The target was a cystatin domain of human histidine-rich glycoprotein, a plasma protein.

Target sequence: VSPTDCSAVEPEAEKALDLINKRRRDGYLFQLLRIADAHLDRVENTTVYYLVLDVQESDCSVLSRKYWNDCEPPDSRRPSEIVIGQCKVIATRHSHESQDLRVIDFNCTTSSVSSALA

Starting antibody Fv: VH: QVQLVQSGAEVKKPGASVKVSCKAFGYTKKRVFFHWVRQAPGQGLEWVGWILFKNGIKNYAQKFQGRVTMTRDTSISTAYMELSRLRSDDTAVYYCARDKGLSAGEGGMAYWGQGTMVTVSS VL: DIQMTQSPSSVSASVGDRVTIACRASQSINKHLNWYQQRPGKAPQLLIYAASNLQSGVPSRFSGSGSGTDFTLTINSLQPEDFATYYCQQSYSLKTTFGGGTKLEIK

Predicted starting complex, target first:
Amino acid sequence: VSPTDCSAVEPEAEKALDLINKRRRDGYLFQLLRIADAHLDRVENTTVYYLVLDVQESDCSVLSRKYWNDCEPPDSRRPSEIVIGQCKVIATRHSHESQDLRVIDFNCTTSSVSSALA
Amino acid sequence: QVQLVQSGAEVKKPGASVKVSCKAFGYTKKRVFFHWVRQAPGQGLEWVGWILFKNGIKNYAQKFQGRVTMTRDTSISTAYMELSRLRSDDTAVYYCARDKGLSAGEGGMAYWGQGTMVTVSS
Amino acid sequence: DIQMTQSPSSVSASVGDRVTIACRASQSINKHLNWYQQRPGKAPQLLIYAASNLQSGVPSRFSGSGSGTDFTLTINSLQPEDFATYYCQQSYSLKTTFGGGTKLEIK
């Protein structure tokens, strides 16, 4: 996988984050800051995506059931409330069905602004 | 083609503030970081911070936390950096720069403004 | 923060020479290392992104290599316009950092 492949997988990254958000039970919906890394593996008719996503909490509660892309960032006047994190994701798609992305596994870590910035 | 045009040179006294603008021409719908990078005379490049143009999320170098404010106005495609409580060692050329795209591998700053000289002297 | 160390800090060379500039990160940054050229009085220009990819419009005499912590910029057959200062920069962390620079001077 090359850096140009990260641009090609932006839709998959956005969908994966949506699916991750739907599994979360508390806090605020994550929104995508960037794709920190991406690898693809093709096994027969299946593409496996190994994604590392840099994320930030939005102003939408996970209980809102909104799509994260429709959320605003939190009020910048209170930067100590900004939560930045990283989600490591494994997702799959059959090569002929673009809307059937499935998240196999994910692990998201969050930290204070200074820790996430290291 | 992306082009960044910055506001003109500024001369300020210690304790004052300066606000530098960076107008972007070209397509900017991608989720990209706009960086501010400064360079004191005869010195290397120093990252000040970034703002994510689409939604205003920002991140500052620790050294500037509390003195710098980065904003943007999407209606005129312009990013701003304001530095307060200026000191003589803030004298530098301040550049805005945009990265290539939304991944860490695309985090190279492909587009640079011409720079804005800020001189802080008593 | 991830510290970026460049060596040498300066180098003298002649037109036609081959020059190698090193950049070391204080921790692994995978391949997320970028190289810039800055001519006097000008803004920096991106040369290499993601360790080894040539930015559009950059001559093929420039090349980059490395992964992890150790990275190299190589200029084959120096031209008069290559005498400038070169910076590395890591984009692995959201808090990006630059190396101290390497000044390439004509001998």

The site centred on a target strand running from Q31 to A38, flanked by helical residues including C6, E10 and E14. Numbering is sequential along each chain; antibody residues are marked heavy or light, and unmarked residues belong to the target.

At the start, heavy L102 and heavy A104 in CDR-H3 made backbone-to-backbone hydrogen bonds with I35. R34 lay against heavy F33 and light L94 and hydrogen-bonded to the CDR-L3 backbone, while heavy R31 formed a salt bridge with E14. All structures and binding changes here were computed by a model, not measured.

## Variant 1: light S93→Y

The light S93→Y variant was built from the starting design, the first incumbent, and was predicted to be the weaker binder. The CDR-L3 serine had only grazed R34. With tyrosine, no reliable binding arrangement emerged, leaving the cause unclear. The incumbent stood.

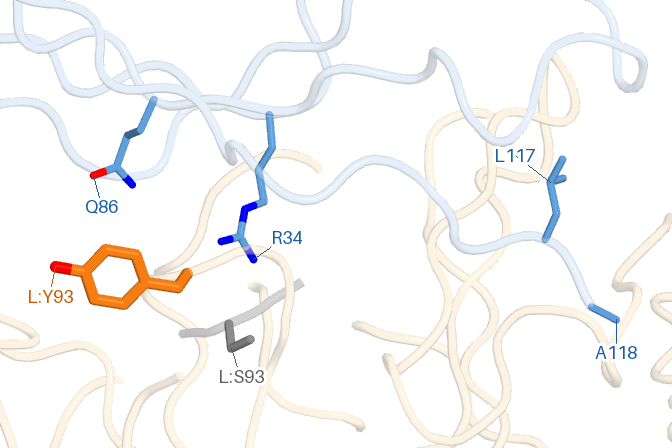
Light S93→Y, with the old side chain in gray, the new one in orange, and target R34, Q86, L117 and A118 in blue. Each close-up shows one of several predicted models, with close polar atoms joined by dashes; the text goes by what most predictions agree on, which may be fewer bonds.

## Variant 2: heavy S103→M

Compared with the incumbent, the binder carrying heavy S103→M showed a predicted loss of affinity. The CDR-H3 serine had rested against C6, whereas the methionine variant could not be placed with confidence. A long, flexible side chain may have fitted poorly there, and serine stayed.

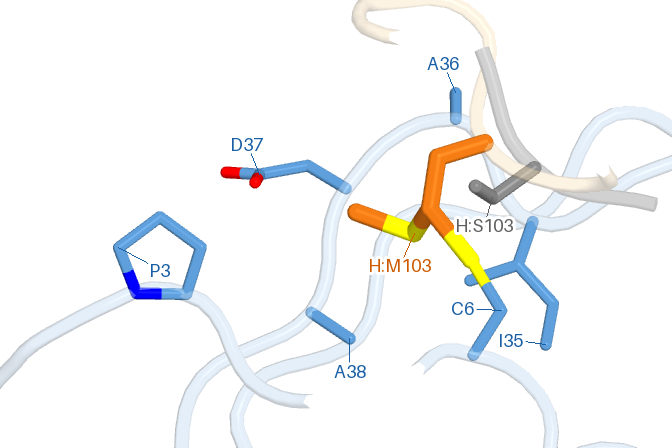
Heavy S103→M with target P3, C6 and I35 through A38.

## Variant 3: heavy G105→W

With heavy G105→W, predicted binding came out slightly stronger than for the incumbent. Glycine had made no lasting contact from CDR-H3, but tryptophan packed against P3 and hydrogen-bonded to D37. Heavy L102 gained contact with R34 and lost its backbone bond to I35, perhaps offsetting part of the benefit. This variant became the incumbent.

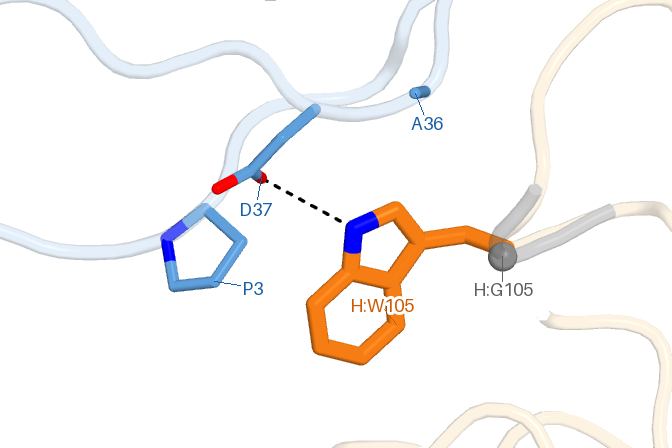
Heavy G105→W with target P3, A36 and D37.

## Variant 4: heavy L102→E

Where heavy L102→E was made, modelled affinity was preserved. Leucine had lain against E10, R34 and I35. Glutamate put a negative charge near E10, and heavy W105 lost P3. New contacts elsewhere, including heavy R31 with L32, may have compensated. The replacement was not kept.

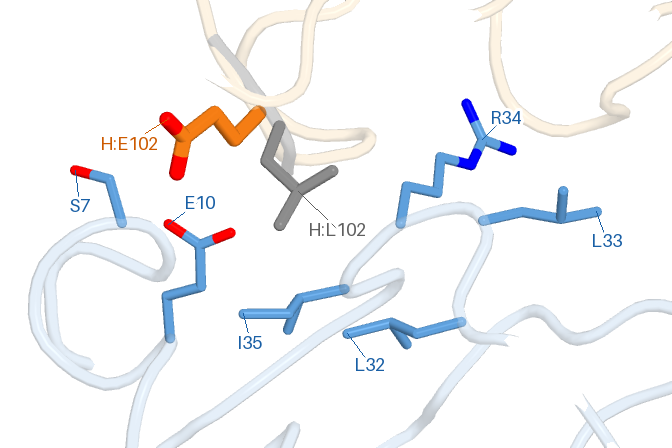
Heavy L102→E with target E10 and L32 through I35.

## Variant 5: heavy K54→L

Heavy K54→L left the predicted interaction essentially alone. Lysine and leucine each merely brushed N69 from CDR-H2, suggesting that neither contributed much. Heavy L102 recovered its backbone bond to I35, while heavy W105 lost P3. The incumbent remained.

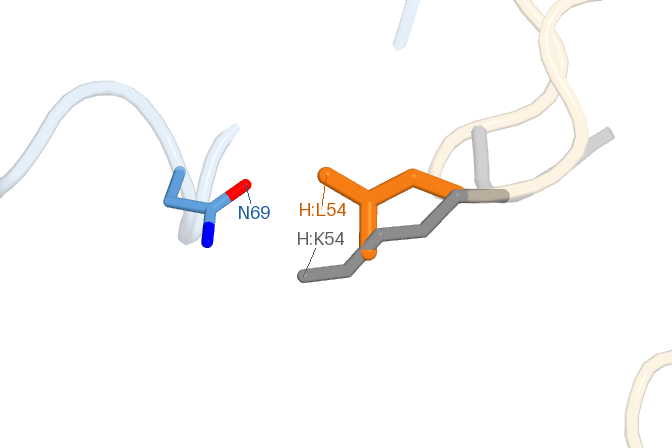
Heavy K54→L with target N69.

## Variant 6: heavy A104→I

Built from the incumbent, the heavy A104→I variant was the weaker binder in the model and was dropped. Alanine had nestled against R34 and A36 while its backbone bonded to I35. Isoleucine gave no dependable complex, possibly because a branched side chain could not fit so close to the strand.

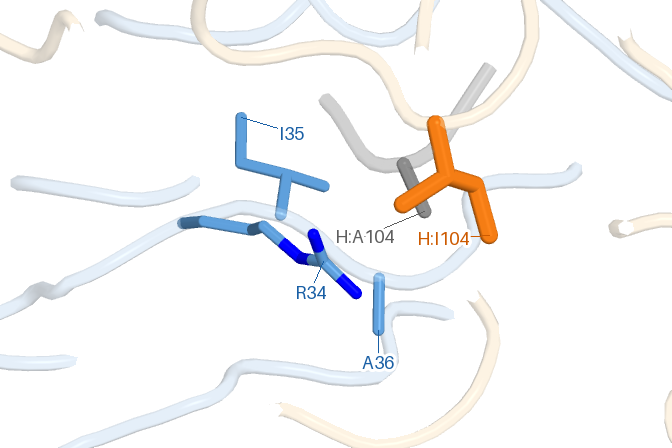
Heavy A104→I with target R34, I35 and A36.

## Variant 7: heavy L102→A

Against the incumbent, the binder carrying heavy L102→A showed a predicted gain in affinity. Alanine gave up leucine's packing with E10, R34 and I35 but restored the backbone bond to I35, and heavy R31 gained contact with L32. The smaller side chain may have let the loop settle more comfortably along the strand. This became the incumbent, retaining heavy W105.

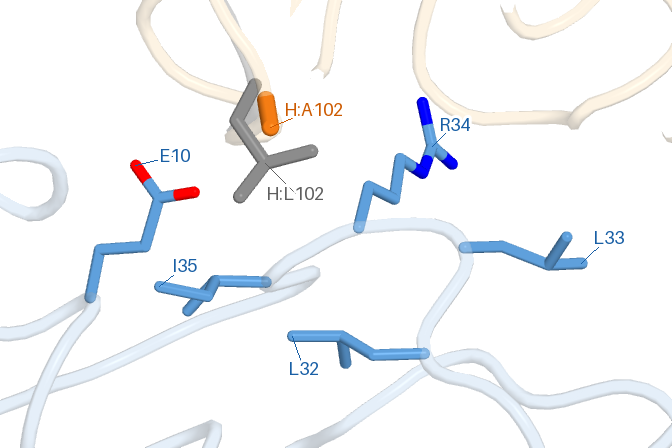
Heavy L102→A with target E10 and L32 through I35.

## Variant 8: heavy K58→T and heavy W105→P

With heavy K58→T and heavy W105→P, computed binding came out about equal to the incumbent's. In CDR-H2, threonine skimmed Q56 and S76, where lysine had held no steady contact. Proline packed against C6, replacing tryptophan's by now faint contacts with P3, C6 and D37. However, heavy S103 lost C6 and heavy E106 approached the like-charged D5, so gains and losses may have cancelled. Neither replacement was kept.

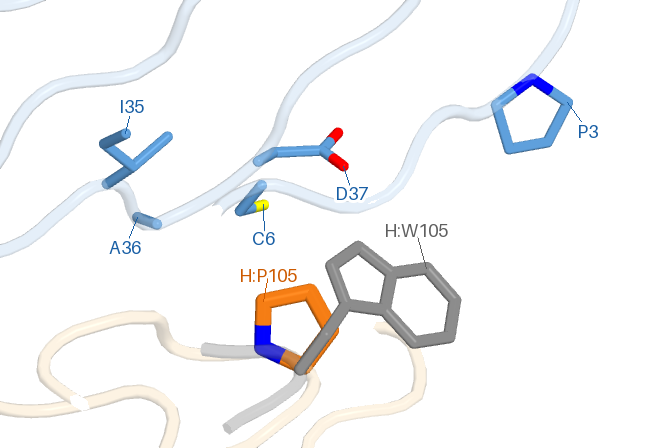
Heavy W105→P with target P3, C6 and I35 through D37.

## Variant 9: heavy F33→L and heavy K58→W

Where heavy F33→L and heavy K58→W were made, predicted affinity slipped. The CDR-H1 phenylalanine had covered target L33 and R34; leucine held neither, and light L94 also lost R34. Tryptophan reached S76, P79 and I82, which lysine had not. Peripheral packing apparently failed to repay losses at the centre, though the two effects were not separated. The incumbent stood.

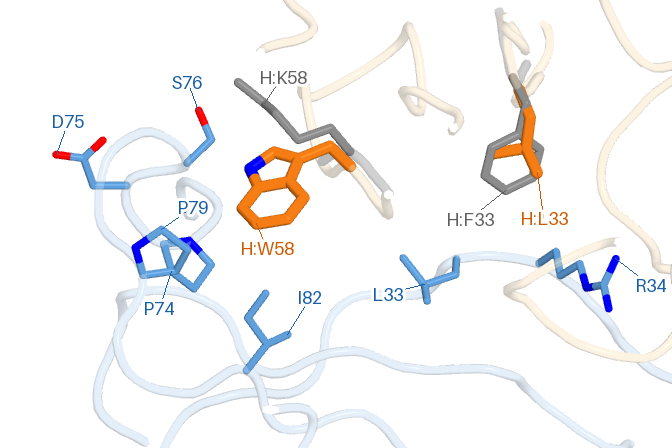
Heavy K58→W and heavy F33→L with target L33, R34, S76, P79 and I82.

## Variant 10: heavy R31→F and heavy I57→Y

Together, heavy R31→F and heavy I57→Y probably weakened the predicted interaction. In CDR-H1, arginine's salt bridges to E10 and E14 and its hydrogen bond to the L32 backbone gave way to a glancing contact with L33. In CDR-H2, tyrosine kept isoleucine's contacts with Q31, L33 and P73 and added others, including a hydrogen bond to the E72 backbone. The antibody shifted, and heavy A102 lost its bond to I35. Either the missing charge or the added bulk could have been responsible, and both replacements were dropped.

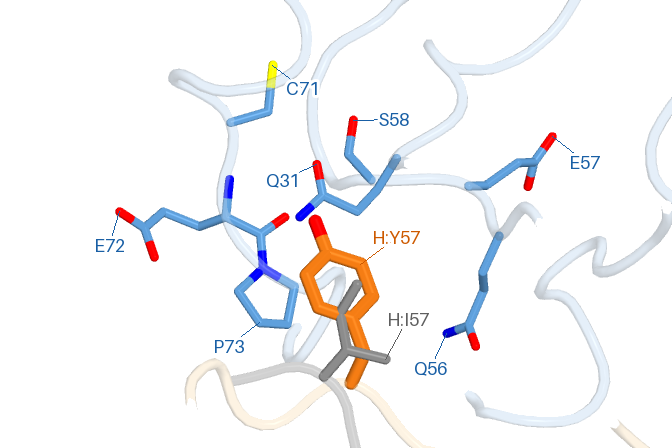
Heavy I57→Y with target Q31, Q56, S58, E72 and P73.

## Variant 11: heavy N55→S

The heavy N55→S variant, built from the incumbent, was predicted to be neither stronger nor weaker. Both CDR-H2 side chains only skirted Q31 and P73, with serine also brushing E72. A new salt bridge between heavy K30 and E14 brought no evident benefit, and asparagine stayed.

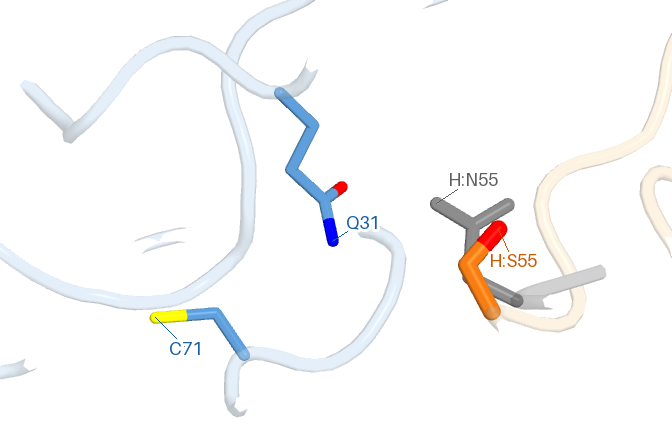
Heavy N55→S with target Q31 and C71.

## Variant 12: light L94→N

Relative to the incumbent, the binder carrying light L94→N showed a large predicted loss of affinity and was discarded. The CDR-L3 leucine had leaned on R34, and with asparagine the model found no convincing placement. A short polar amide was presumably a poor partner for the hydrocarbon stretch of that arginine.

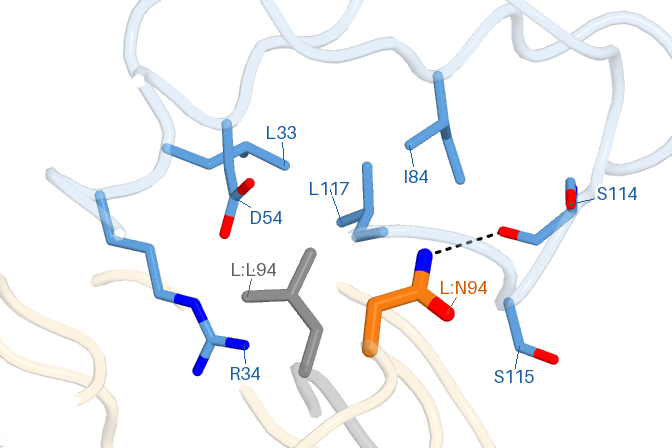
Light L94→N with target L33, R34, D54 and I84.

## Variant 13: heavy S103→F and light S93→Y

With heavy S103→F and light S93→Y, predicted binding came out stronger than for the incumbent. Phenylalanine kept serine's contacts with C6 and I35 and added V9, while heavy W105 settled against D37. Light Y93, like the serine before it, hardly reached R34.

A flat, rigid ring may have suited the hydrophobic patch in a way methionine had not. Still, phenylalanine was never tried alone, and tyrosine's solo loss came in an earlier background, so the gain belonged to the pair. Both entered the new incumbent.

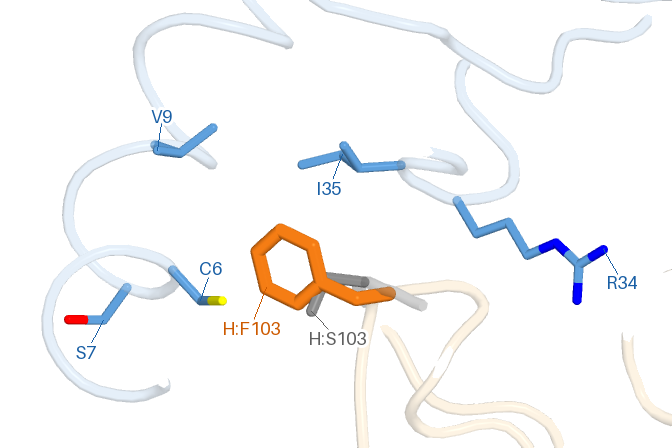
Heavy S103→F with target C6, S7, V9, R34 and I35.

## Variant 14: light L94→D

Where light L94→D was made, modelled affinity fell sharply. Leucine had contacted R34 and I84; aspartate kept only I84, and the light Y92 backbone lost its hydrogen bond to R34. Despite the opposite charges, no salt bridge appeared. As with asparagine, the result suggested a need for nonpolar packing, and leucine stayed.

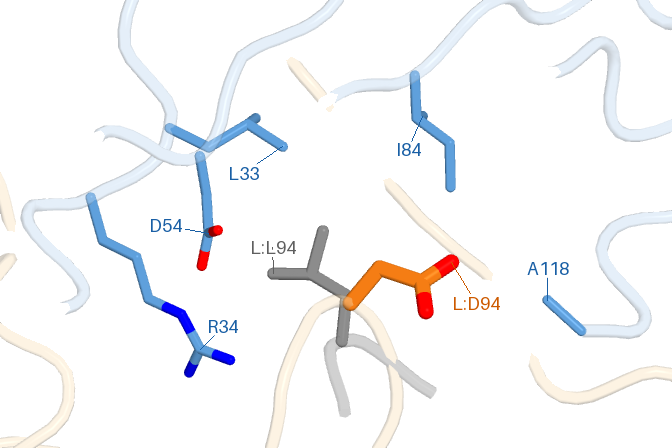
Light L94→D with target L33, R34, D54 and I84.

## Variant 15: heavy K29→Y and heavy N55→L

Heavy K29→Y with heavy N55→L left the computed interaction about where it had been. Neither lysine nor tyrosine engaged the target steadily from CDR-H1. Leucine exchanged asparagine's marginal contacts for packing against N69, perhaps balanced by heavy I57 losing P73 and heavy W105 losing C6. The incumbent remained.

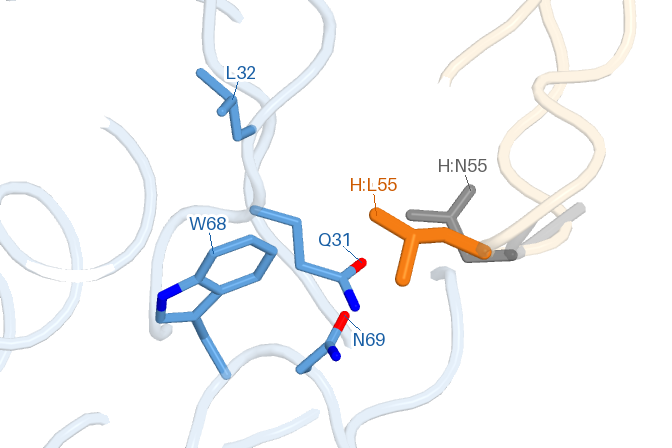
Heavy N55→L with target Q31, L32, W68 and N69.

## Variant 16: heavy K29→Y and heavy A102→I

The variant combining heavy K29→Y and heavy A102→I was predicted to be a far weaker binder than the incumbent and was set aside. Tyrosine only grazed S7 and E10. Isoleucine kept alanine's backbone bond to I35 and added packing with E10 and L32 through I35, but light L94 lost R34 and heavy W105 lost C6. Since the tyrosine had been tolerated in the previous pair, crowding by isoleucine seemed the likelier cause, though it was not isolated.

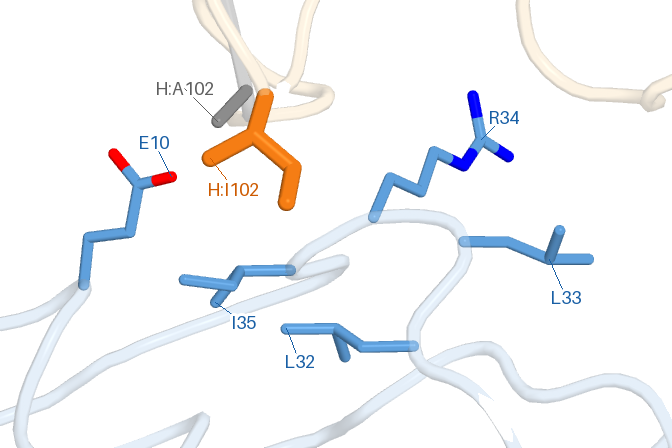
Heavy A102→I with target E10 and L32 through I35.

## Variant 17: heavy L52→I

Compared with the incumbent, the binder carrying heavy L52→I lost predicted affinity. Both isomers met target L33 from CDR-H2, so the local contact did not explain the difference. Heavy A104 lost A36 and heavy W105 lost C6, hinting that altered branching disturbed the fit farther away. Leucine was retained.

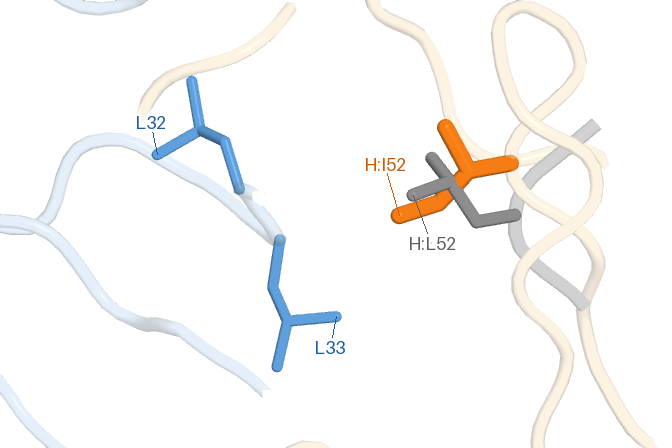
Heavy L52→I with target L32 and L33.

## Variant 18: heavy L52→E and light Y93→W

With heavy L52→E and light Y93→W, predicted binding came out far weaker than for the incumbent. Leucine had rested on L33 and tyrosine had brushed R34, but the new pair yielded no trustworthy structure. A charge beside hydrophobic L33 was a plausible cost, although the larger tryptophan could also have interfered. Neither was kept.

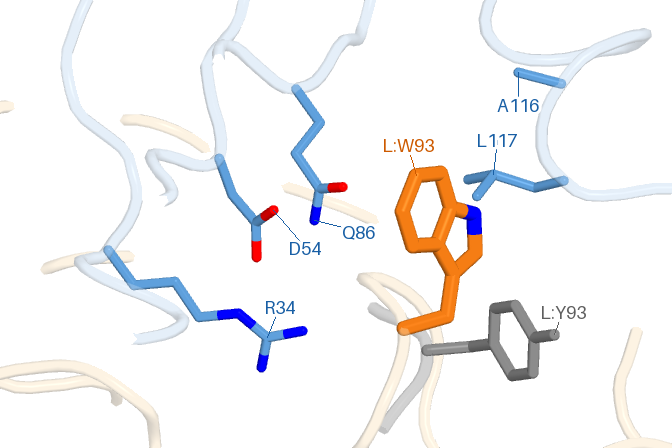
Light Y93→W with target R34, D54, Q86, A116 and L117.

## The resulting design

The best design was variant 13, carrying heavy L102→A, heavy S103→F, heavy G105→W and light S93→Y. It was predicted to bind far better than the start, with moderate confidence in the modelled interface.

Final sequence: VH: QVQLVQSGAEVKKPGASVKVSCKAFGYTKKRVFFHWVRQAPGQGLEWVGWILFKNGIKNYAQKFQGRVTMTRDTSISTAYMELSRLRSDDTAVYYCARDKGAFAWEGGMAYWGQGTMVTVSS VL: DIQMTQSPSSVSASVGDRVTIACRASQSINKHLNWYQQRPGKAPQLLIYAASNLQSGVPSRFSGSGSGTDFTLTINSLQPEDFATYYCQQSYYLKTTFGGGTKLEIK

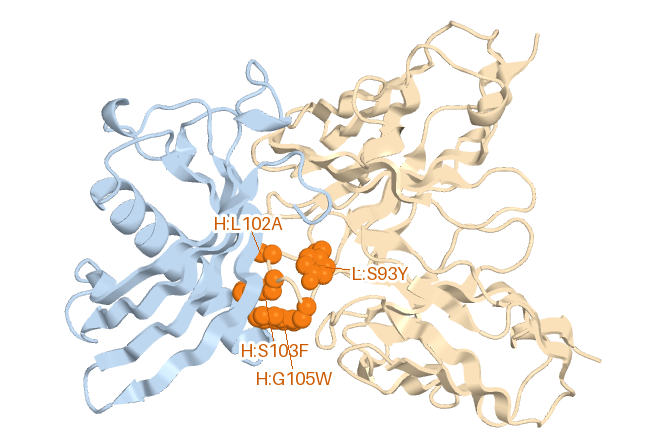
The whole final complex, with the target in pale blue, the antibody in pale orange and side chains that differ from the start as orange spheres.

## What the predictions favored

The predictions favored a close fit to the target strand around L33, R34 and I35. In CDR-H3, that meant small alanines at heavy 102 and 104, with their backbones bonded to I35. Larger rings were accommodated beside them: heavy F103, introduced together with light Y93, lay on C6, V9 and I35, while heavy W105 met C6 and D37.

Around this core, the preferred designs kept nonpolar packing from light L94 on R34 and I84, heavy F33 on L33 and R34, and heavy L52 and heavy I57 on L33. Positively charged heavy R31 faced E10 and E14. Heavy K54 and heavy K58 formed salt bridges with E14 and D75 in the final model, although earlier variants had tolerated some changes there, as at heavy 55.

The predictions argued against asparagine or aspartate at light 94, methionine at heavy 103, and isoleucine at heavy 52 or 104. Paired replacements also cast doubt on isoleucine at heavy 102, a charge at heavy 52, a smaller side chain at heavy 33 and, more tentatively, removing the charge at heavy 31. Extra contacts were not favored when they came with a looser hold on target R34.